Mutating a nanobody against a Paenibacillus DUF1257 protein

The surface this nanobody covers is a largely nonpolar helix face, bordered by strands and loops, on a DUF1257 domain-containing protein from Paenibacillus. All structures and binding effects described here are computed, so however plausible they seem, they remain unmeasured predictions.

Target sequence, possibly a single domain of the protein: MSHWVEKKTNFVDIETLAEACKLIGLTLTENERARGWNGNSIKAEYVIKLKGKYDIAFIQKDGRWDISADWYDGSVEKAIGKDGNNLKQAYTAAAALKVARAHGHPVEMQRTDNGEIKLVLTVGARG

Starting nanobody: EVQLVESGGGVVQPGGSLRLSCVASRILSDLDIMAWYRQTPGNQRDWLATIFLFDLKVYADSVKGRFTVSRDNAKNTVYLQMNSLRPEDTALYYCRDYILDYWGQGTLVTVSS

A model of the two together, with the target as the first chain:
């Protein structure tokens, strides 16, 4: 319990969160236990299972899915970035792609050399 | 809960200009996706412009070249600059937050001679 740290998010749509996980090479699973400090675990509606000691749980508060994990050994930060920022960027990219598809905008996601996500207009419309 | 507040609407003659503002109650960043819509009575809301991550901007054909979306994250504000206004631009204008899926209450623009 003393090592479980929650990070606030704007993750309101679980479909978008699942797609965000896929964009960064992770899988969002349902109704599993997330491993924590000192052999503890919690059951959560949504979990990312990681290879190291610790998993990532998503805890719903005020309509948002906040990140709950043990950040101590750096394995969670390696997976989703400082304060979850890589996952947060991926979520925004997934949301942008969903919006673009809904309106027929020719927008693609690209990664830069330093790992940032950028959106670019593409040649040729999509419907 | 009130999350987005539009302002800057009013009455303007054809050919005129207005700038609409949308102030968010949360901190905005370059990762946010914000949009402008408008609505006339009895019709669905029409999409006008979206500002995506890192200020990528897209516009509906009906307003391209006349309207410009922008944001000032220091003020938690998104803008719609409307130039060369026409009577058919008369509508209630809404701001939308695509991350939290919120709408504002709208600001009325009337373009009439």
């Amino acid at each position: 319990m003393s090592h479980w740290v929650e990070k606030k998010t704007n993750f309101v749509d679980i479909e978008t969160l699942a797609e965000a996980c896929k964009l960064i090479g992770l899988t969002l699973t349902e109704n599993e236990r997330a491993r924590g400090w000192n052999g503890n675990s919690i059951k959560a509606e949504y979990v990312i299972k990681l290879k190291g000691k610790y998993d990532i749980a998503f805890i719903q508060k005020d309509g948002r899915w906040d990140i709950s994990a043990d950040w101590y050994d750096g394995s969670v930060e390696k997976a989703i970035g400082k304060d979850g920022n890589n996952l947060k960027q991926a979520y925004t990219a997934a949301a942008a792609l969903k919006v673009a598809r809904a309106h027929g905008h020719p927008v693609e996601m690209q990664r830069t050399d330093n790992g940032e996500i950028k959106l670019v207009l593409t040649v040729g419309a999509r419907g | 809960e009130v999350q987005l507040v539009e302002s800057g609407g009013g009455v303007v003659q054809p050919g005129g200009s207005l700038r609409l503002s949308c102030v968010a109650s949360r901190i905005l960043s370059d990762l946010d996706i914000m949009a402008w819509y408008r609505q006339t009575p009895g019709n669905q809301r029409d999409w006008l412009a979206t500002i995506f991550l890192f200020d990528l901007k897209v516009y509906a054909d009906s307003v391209k070249g006349r309207f410009t979306v922008s944001r000032d994250n220091a003020k938690n504000t998104v803008y719609l600059q409307m130039n060369s206004l026409r009577p058919e631009d008369t509508a209630l204008y809404y701001c939308r937050d695509y991350i939290l899926d919120y709408w504002g209450q709208g600001t009325l623009v009337t373009v009439s001679s």

Numbering is sequential along each chain and follows no antibody scheme. At the start, the binder's CDR1 lies against target helix residues T92, A95 and A96, while CDR2 spans the helix, H105 and strand residues L119 and L121. CDR3 reaches the target's V99, H103, N10 and R64. Each candidate mutates the working design, meaning the best binder so far, and is compared with it.

Candidate 1. With I33N in CDR1 and Y98V in CDR3, the predicted association with the target deteriorates sharply. Binder I33 had rested against target T92, A95 and A96, while Y98 touched target V99 and hydrogen-bonded to H103. The mutant has no reliable pose, so its contacts are unknown. A polar amide facing alanines and the loss of a hydroxyl are both plausible costs, but they cannot be separated. The starting design stays.

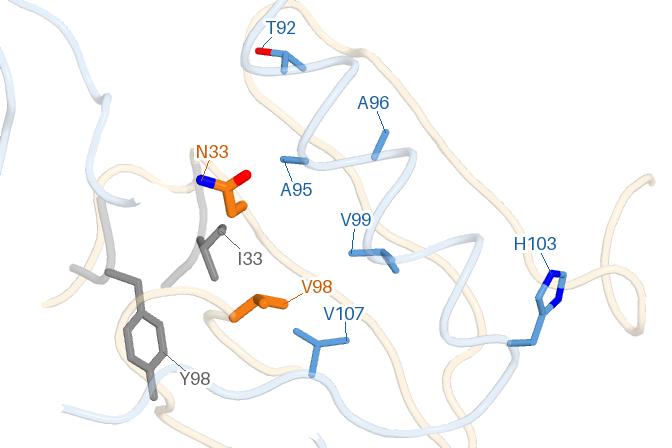
I33N and Y98V beside target T92, A95, A96, V99 and H103, with old side chains gray, new ones orange and target residues blue. Each close-up shows one of several predicted models, with close polar atoms joined by dashes; the text goes by what most predictions agree on, which may be fewer bonds.

Candidate 2. The CDR1 mutation I33L is predicted to strengthen binding. The side chain trades target T92 for V99 and keeps A95 and A96. Leucine branches farther from the backbone than isoleucine, which may suit this nonpolar stretch of helix. Binder D32 now meets target T92, and L28 gains a backbone hydrogen bond to target N10, although CDR3 gives up contacts with N10 and R64. I33L enters the working design.

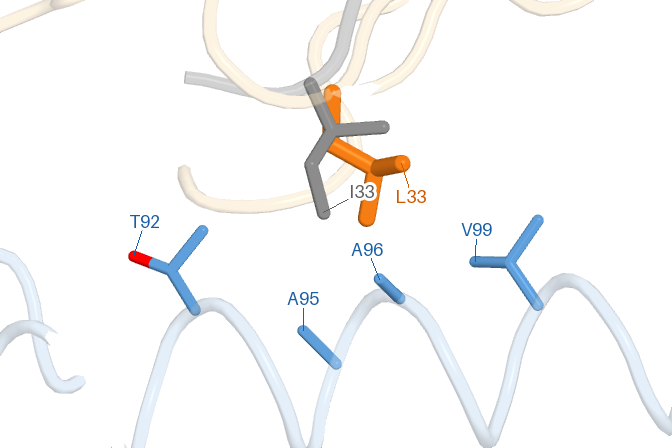
I33L with target T92, A95, A96 and V99.

Candidate 3. Evaluated F54N in CDR2 with Y98F in CDR3. This binder is expected to bind more weakly than the working design. Binder position 54 exchanges contact with target K118 for a hydrogen bond to the backbone of L119. F98 still touches target V99 but lacks the hydroxyl that bonded to H103. That lost bond may matter, though either mutation could be responsible. Neither is kept.

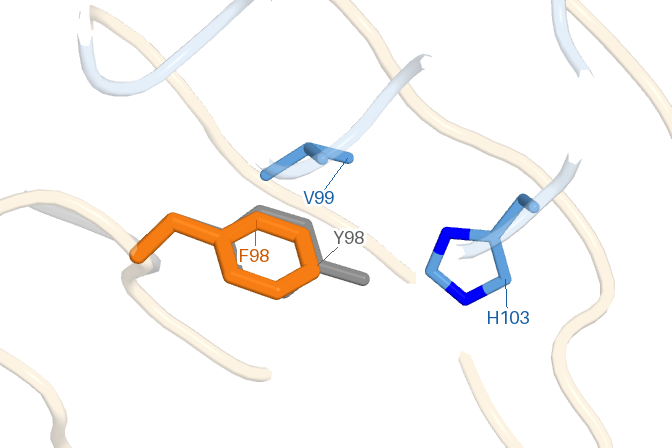
Y98F with target V99 and H103.

Candidate 4. Carrying I99V in CDR3, the binder is predicted to bind worse than the working design. Isoleucine sat against target Y91 and T92, whereas valine only grazes N10, V12 and Y91. One carbon shorter, it probably cannot fill the space between the target's helix and loop. I99 stays.

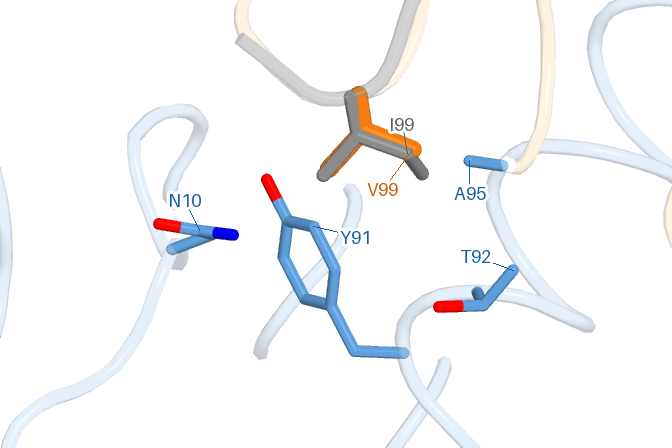
I99V with target N10, Y91, T92 and A95.

Candidate 5. Modeled here are F52Y and L53T, both in CDR2, and they appear to enhance binding. The ring at binder position 52 keeps target A96, H105 and V107, loses A100 and L119, and adds a hydrogen bond to H105. The smaller T53 retains target T92 but releases L119. Contacts of binder W47 with target H103 and of I99 with T92 also lapse. A hydroxyl paired with a histidine is a plausible source of the gain, but neither mutation is tested alone. Both are carried forward.

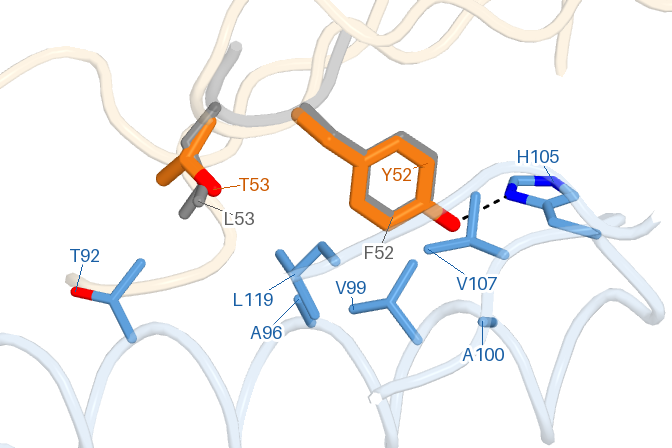
F52Y and L53T with target T92, A96, H105, V107 and L119.

Candidate 6. If Y52F in CDR2 and L100Y in CDR3 are made, predicted binding is much poorer. F52 loses the hydrogen bond to target H105 and lies against A96, V99 and A100. Binder Y100 keeps target N10 and adds V12. Elsewhere, binder L28, L33 and I99 lose their links to target N10, V99 and Y91, respectively, while W47 regains H103. The result fits a useful hydroxyl at 52, but the bulkier ring at 100 may also be costly. Both are dropped.

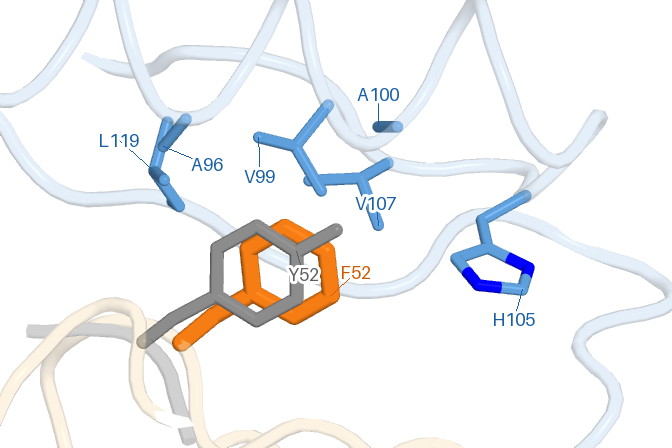
Y52F with target A96, V99, A100, H105 and V107.

Candidate 7. With L100R in CDR3, the modeled association deteriorates greatly. Arginine touches target N10 just as leucine did, so the local contact does not explain the drop. Farther away, binder L28 loses its backbone bond to target N10, L33 loses V99 and Y52 loses V107, against gains at target H103 and T92. The long, charged side chain may unsettle how the whole binder sits. L100 stays.

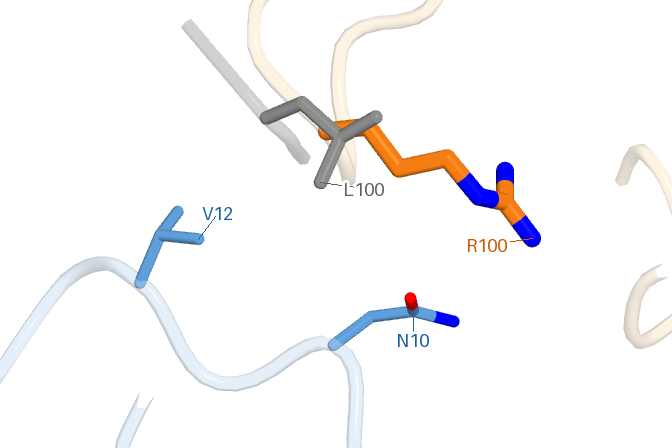
L100R with target N10 and V12.

Candidate 8. The CDR2 mutation F54K is predicted to strengthen binding. Neither the old phenylalanine nor the lysine holds a steady target contact, so any effect is presumably indirect. The differences appear in and just before CDR1: binder S25 gains a backbone hydrogen bond to target R64, R26 meets N10 and I27 meets K8, while L28 loses its backbone bond to N10. Lysine suits solvent better than phenylalanine does, but the contacts do not show why this distant loop responds. F54K joins the working design.

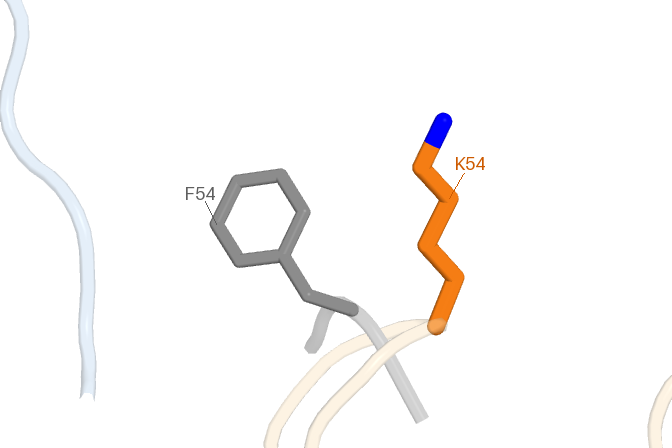
F54K, with no target residue near enough to be drawn.

Candidate 9. Evaluated Y98Q in CDR3. This binder is computed to bind more weakly than the working design. Glutamine still touches target V99 but, although polar, makes no hydrogen bond to H103. The backbone bonds from binder S25 and I27 to target R64 and N10 also disappear. Tyrosine's rigid ring probably places its hydroxyl where a flexible amide does not settle. Y98 stays.

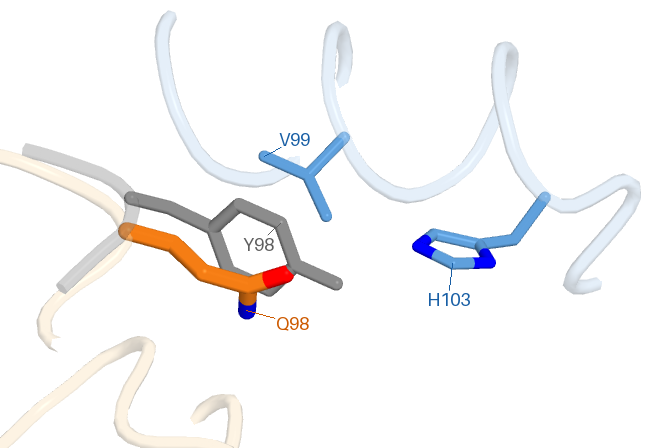
Y98Q with target V99 and H103.

Candidate 10. Carrying D32E in CDR1 and L100G in CDR3, the binder is expected to bind worse than the working design. The longer E32 only brushes target T92, which aspartate contacted well. Leucine at binder position 100 touches both target N10 and R64 in the working design, but glycine has no side chain and merely skims V12. The contacts of binder S25, R26 and I27 with target R64, N10 and K8 go too. Both sites loosen, so the cost cannot be assigned to one. Neither mutation is kept.

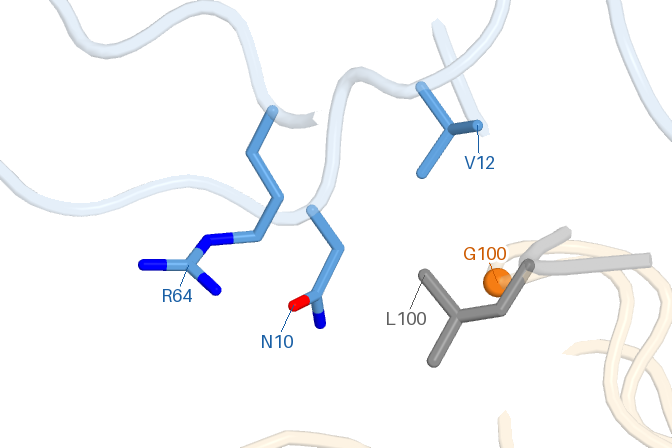
L100G with target N10, V12 and R64.

Candidate 11. The model now has L33I in CDR1 and L100Q in CDR3, which appear to impair binding severely. Binder L33 had covered target A95, A96 and V99, and L100 had met N10 and R64. No trustworthy pose emerges for the mutant, so its contacts cannot be read or the loss divided between the mutations. Both leucines stay.

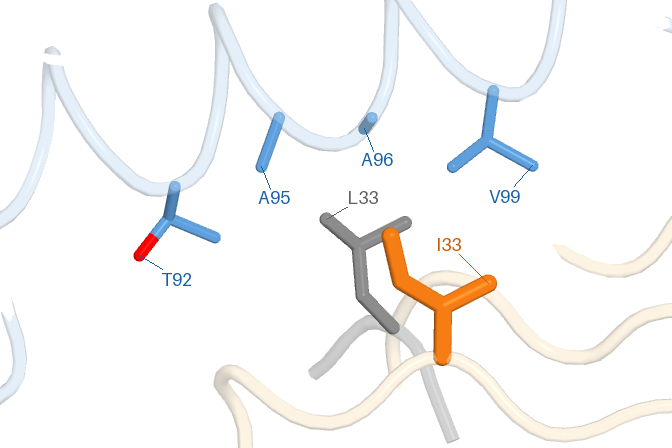
L33I with target T92, A95, A96 and V99.

Candidate 12. If I99Q is made in CDR3, predicted binding is far poorer. Isoleucine lay against target N10 and Y91, while glutamine makes only glancing contact with N10, V12 and T92. Binder S25 and I27 lose their backbone bonds, and L100 loses target R64. Taken with I99V, this suggests that the site needs both nonpolar character and enough bulk. The mutation is dropped.

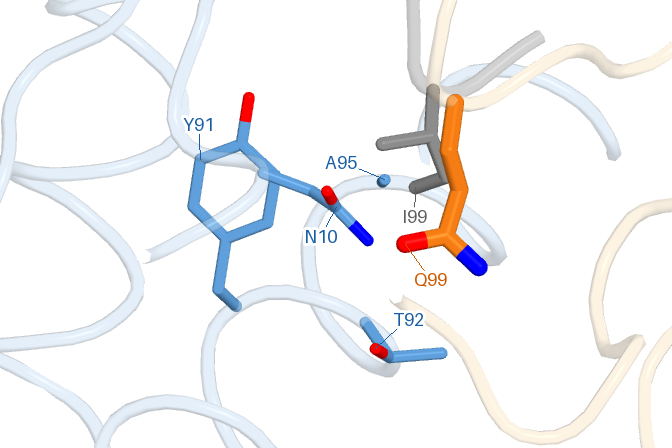
I99Q with target N10, Y91, T92 and A95.

Candidate 13. With L56V in CDR2 and Y98G in CDR3, the predicted association deteriorates. The shorter V56 keeps target V107, V120 and L121 but loses L119. G98 hardly reaches target V99 and cannot bond to H103. Binder L31 and I99 gain contacts around target T92, while S25, R26 and I27 lose contacts with R64, N10 and K8. Since Y98Q alone is unfavorable, removing the tyrosine may suffice to explain this result, leaving the effect of L56V uncertain. Neither is kept.

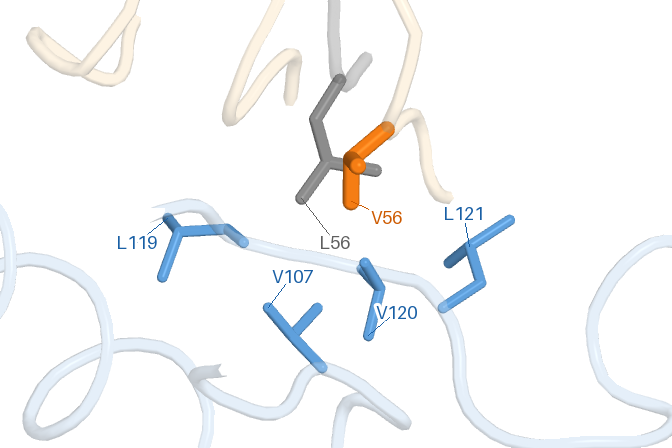
L56V with target V107, L119, V120 and L121.

Candidate 14. The CDR3 mutation L100K is predicted to weaken binding. Lysine gives up leucine's contacts with target N10 and R64 and only grazes V12, and binder S25 loses its backbone bond to R64. A positive charge may be unwelcome near that arginine. More broadly, the variants at this position suggest that a medium-sized nonpolar side chain fits best. L100 stays.

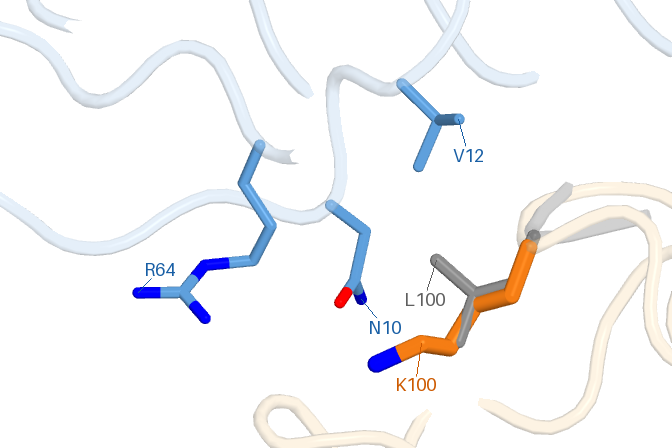
L100K with target N10, V12 and R64.

Candidate 15. Evaluated L33V in CDR1 with V58G in CDR2. This binder is expected to bind more weakly than the working design. V33 keeps target A96 and V99 but loses A95, and G58 retains little of valine's contact with target H105. Binder I99 gains target T92, while S25, R26 and I27 again lose contacts. Both mutations remove nonpolar bulk, and either may contribute. Both are dropped.

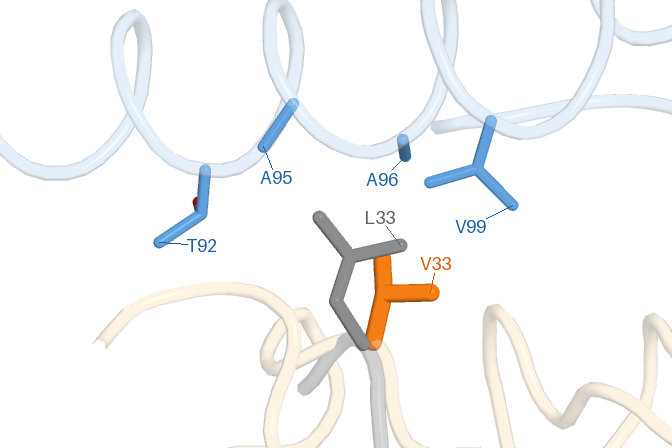
L33V with target T92, A95, A96 and V99.

Candidate 16. Carrying L33I alone in CDR1, the binder is predicted to bind much worse than the working design. Isoleucine returns to target T92, A95 and A96 and gives up V99. Binder L31 and I99 also gain contact with target T92, while S25, R26 and I27 lose contacts with R64, N10 and K8. This mirrors candidate 2 and, because the two side chains are isomers, points to shape as the deciding feature. L33 stays.

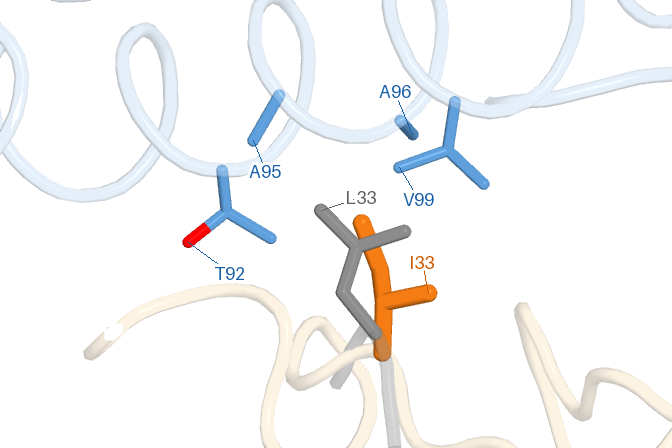
L33I with target T92, A95, A96 and V99.

The best design overall is candidate 8, which carries I33L, F52Y, L53T and F54K. Its modeled interface is confident, and it is predicted to bind far better than the starting nanobody.

Final sequence: EVQLVESGGGVVQPGGSLRLSCVASRILSDLDLMAWYRQTPGNQRDWLATIYTKDLKVYADSVKGRFTVSRDNAKNTVYLQMNSLRPEDTALYYCRDYILDYWGQGTLVTVSS

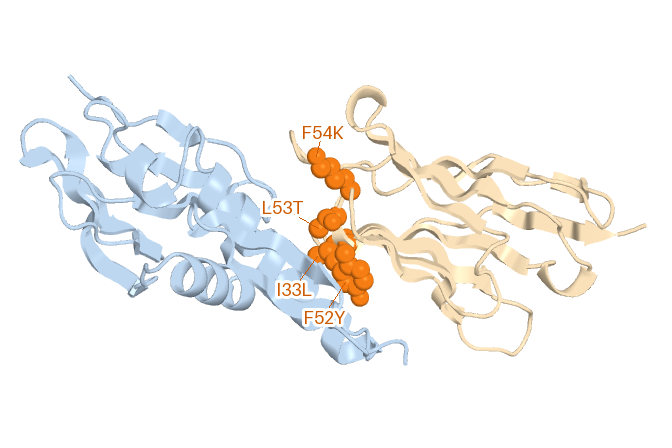
The final complex, with the target pale blue, the binder pale orange and side chains that differ from the start shown as orange spheres.

Against this target, the predictions favor nonpolar side chains of the right shape on the helix, with hydrogen bonds to the histidines at its end. Binder position 33 prefers leucine over target A95, A96 and V99. Tyrosine at 98 bonds to target H103, and tyrosine at 52 bonds to H105, though the evidence for the latter comes only from paired mutations. Isoleucine at 99 fits against target N10 and Y91, and leucine at 100 against N10 and R64. Binder L56 covers the target strands, W47 and V58 adjoin H105, and residues 25 to 27 hold the edge formed by target K8, N10 and R64, although none of these is tested alone. Position 54, without steady contact, does better with lysine than phenylalanine. The predictions argue against isoleucine at 33, replacing the tyrosine at 98, a smaller or polar residue at 99, and a positive charge at 100.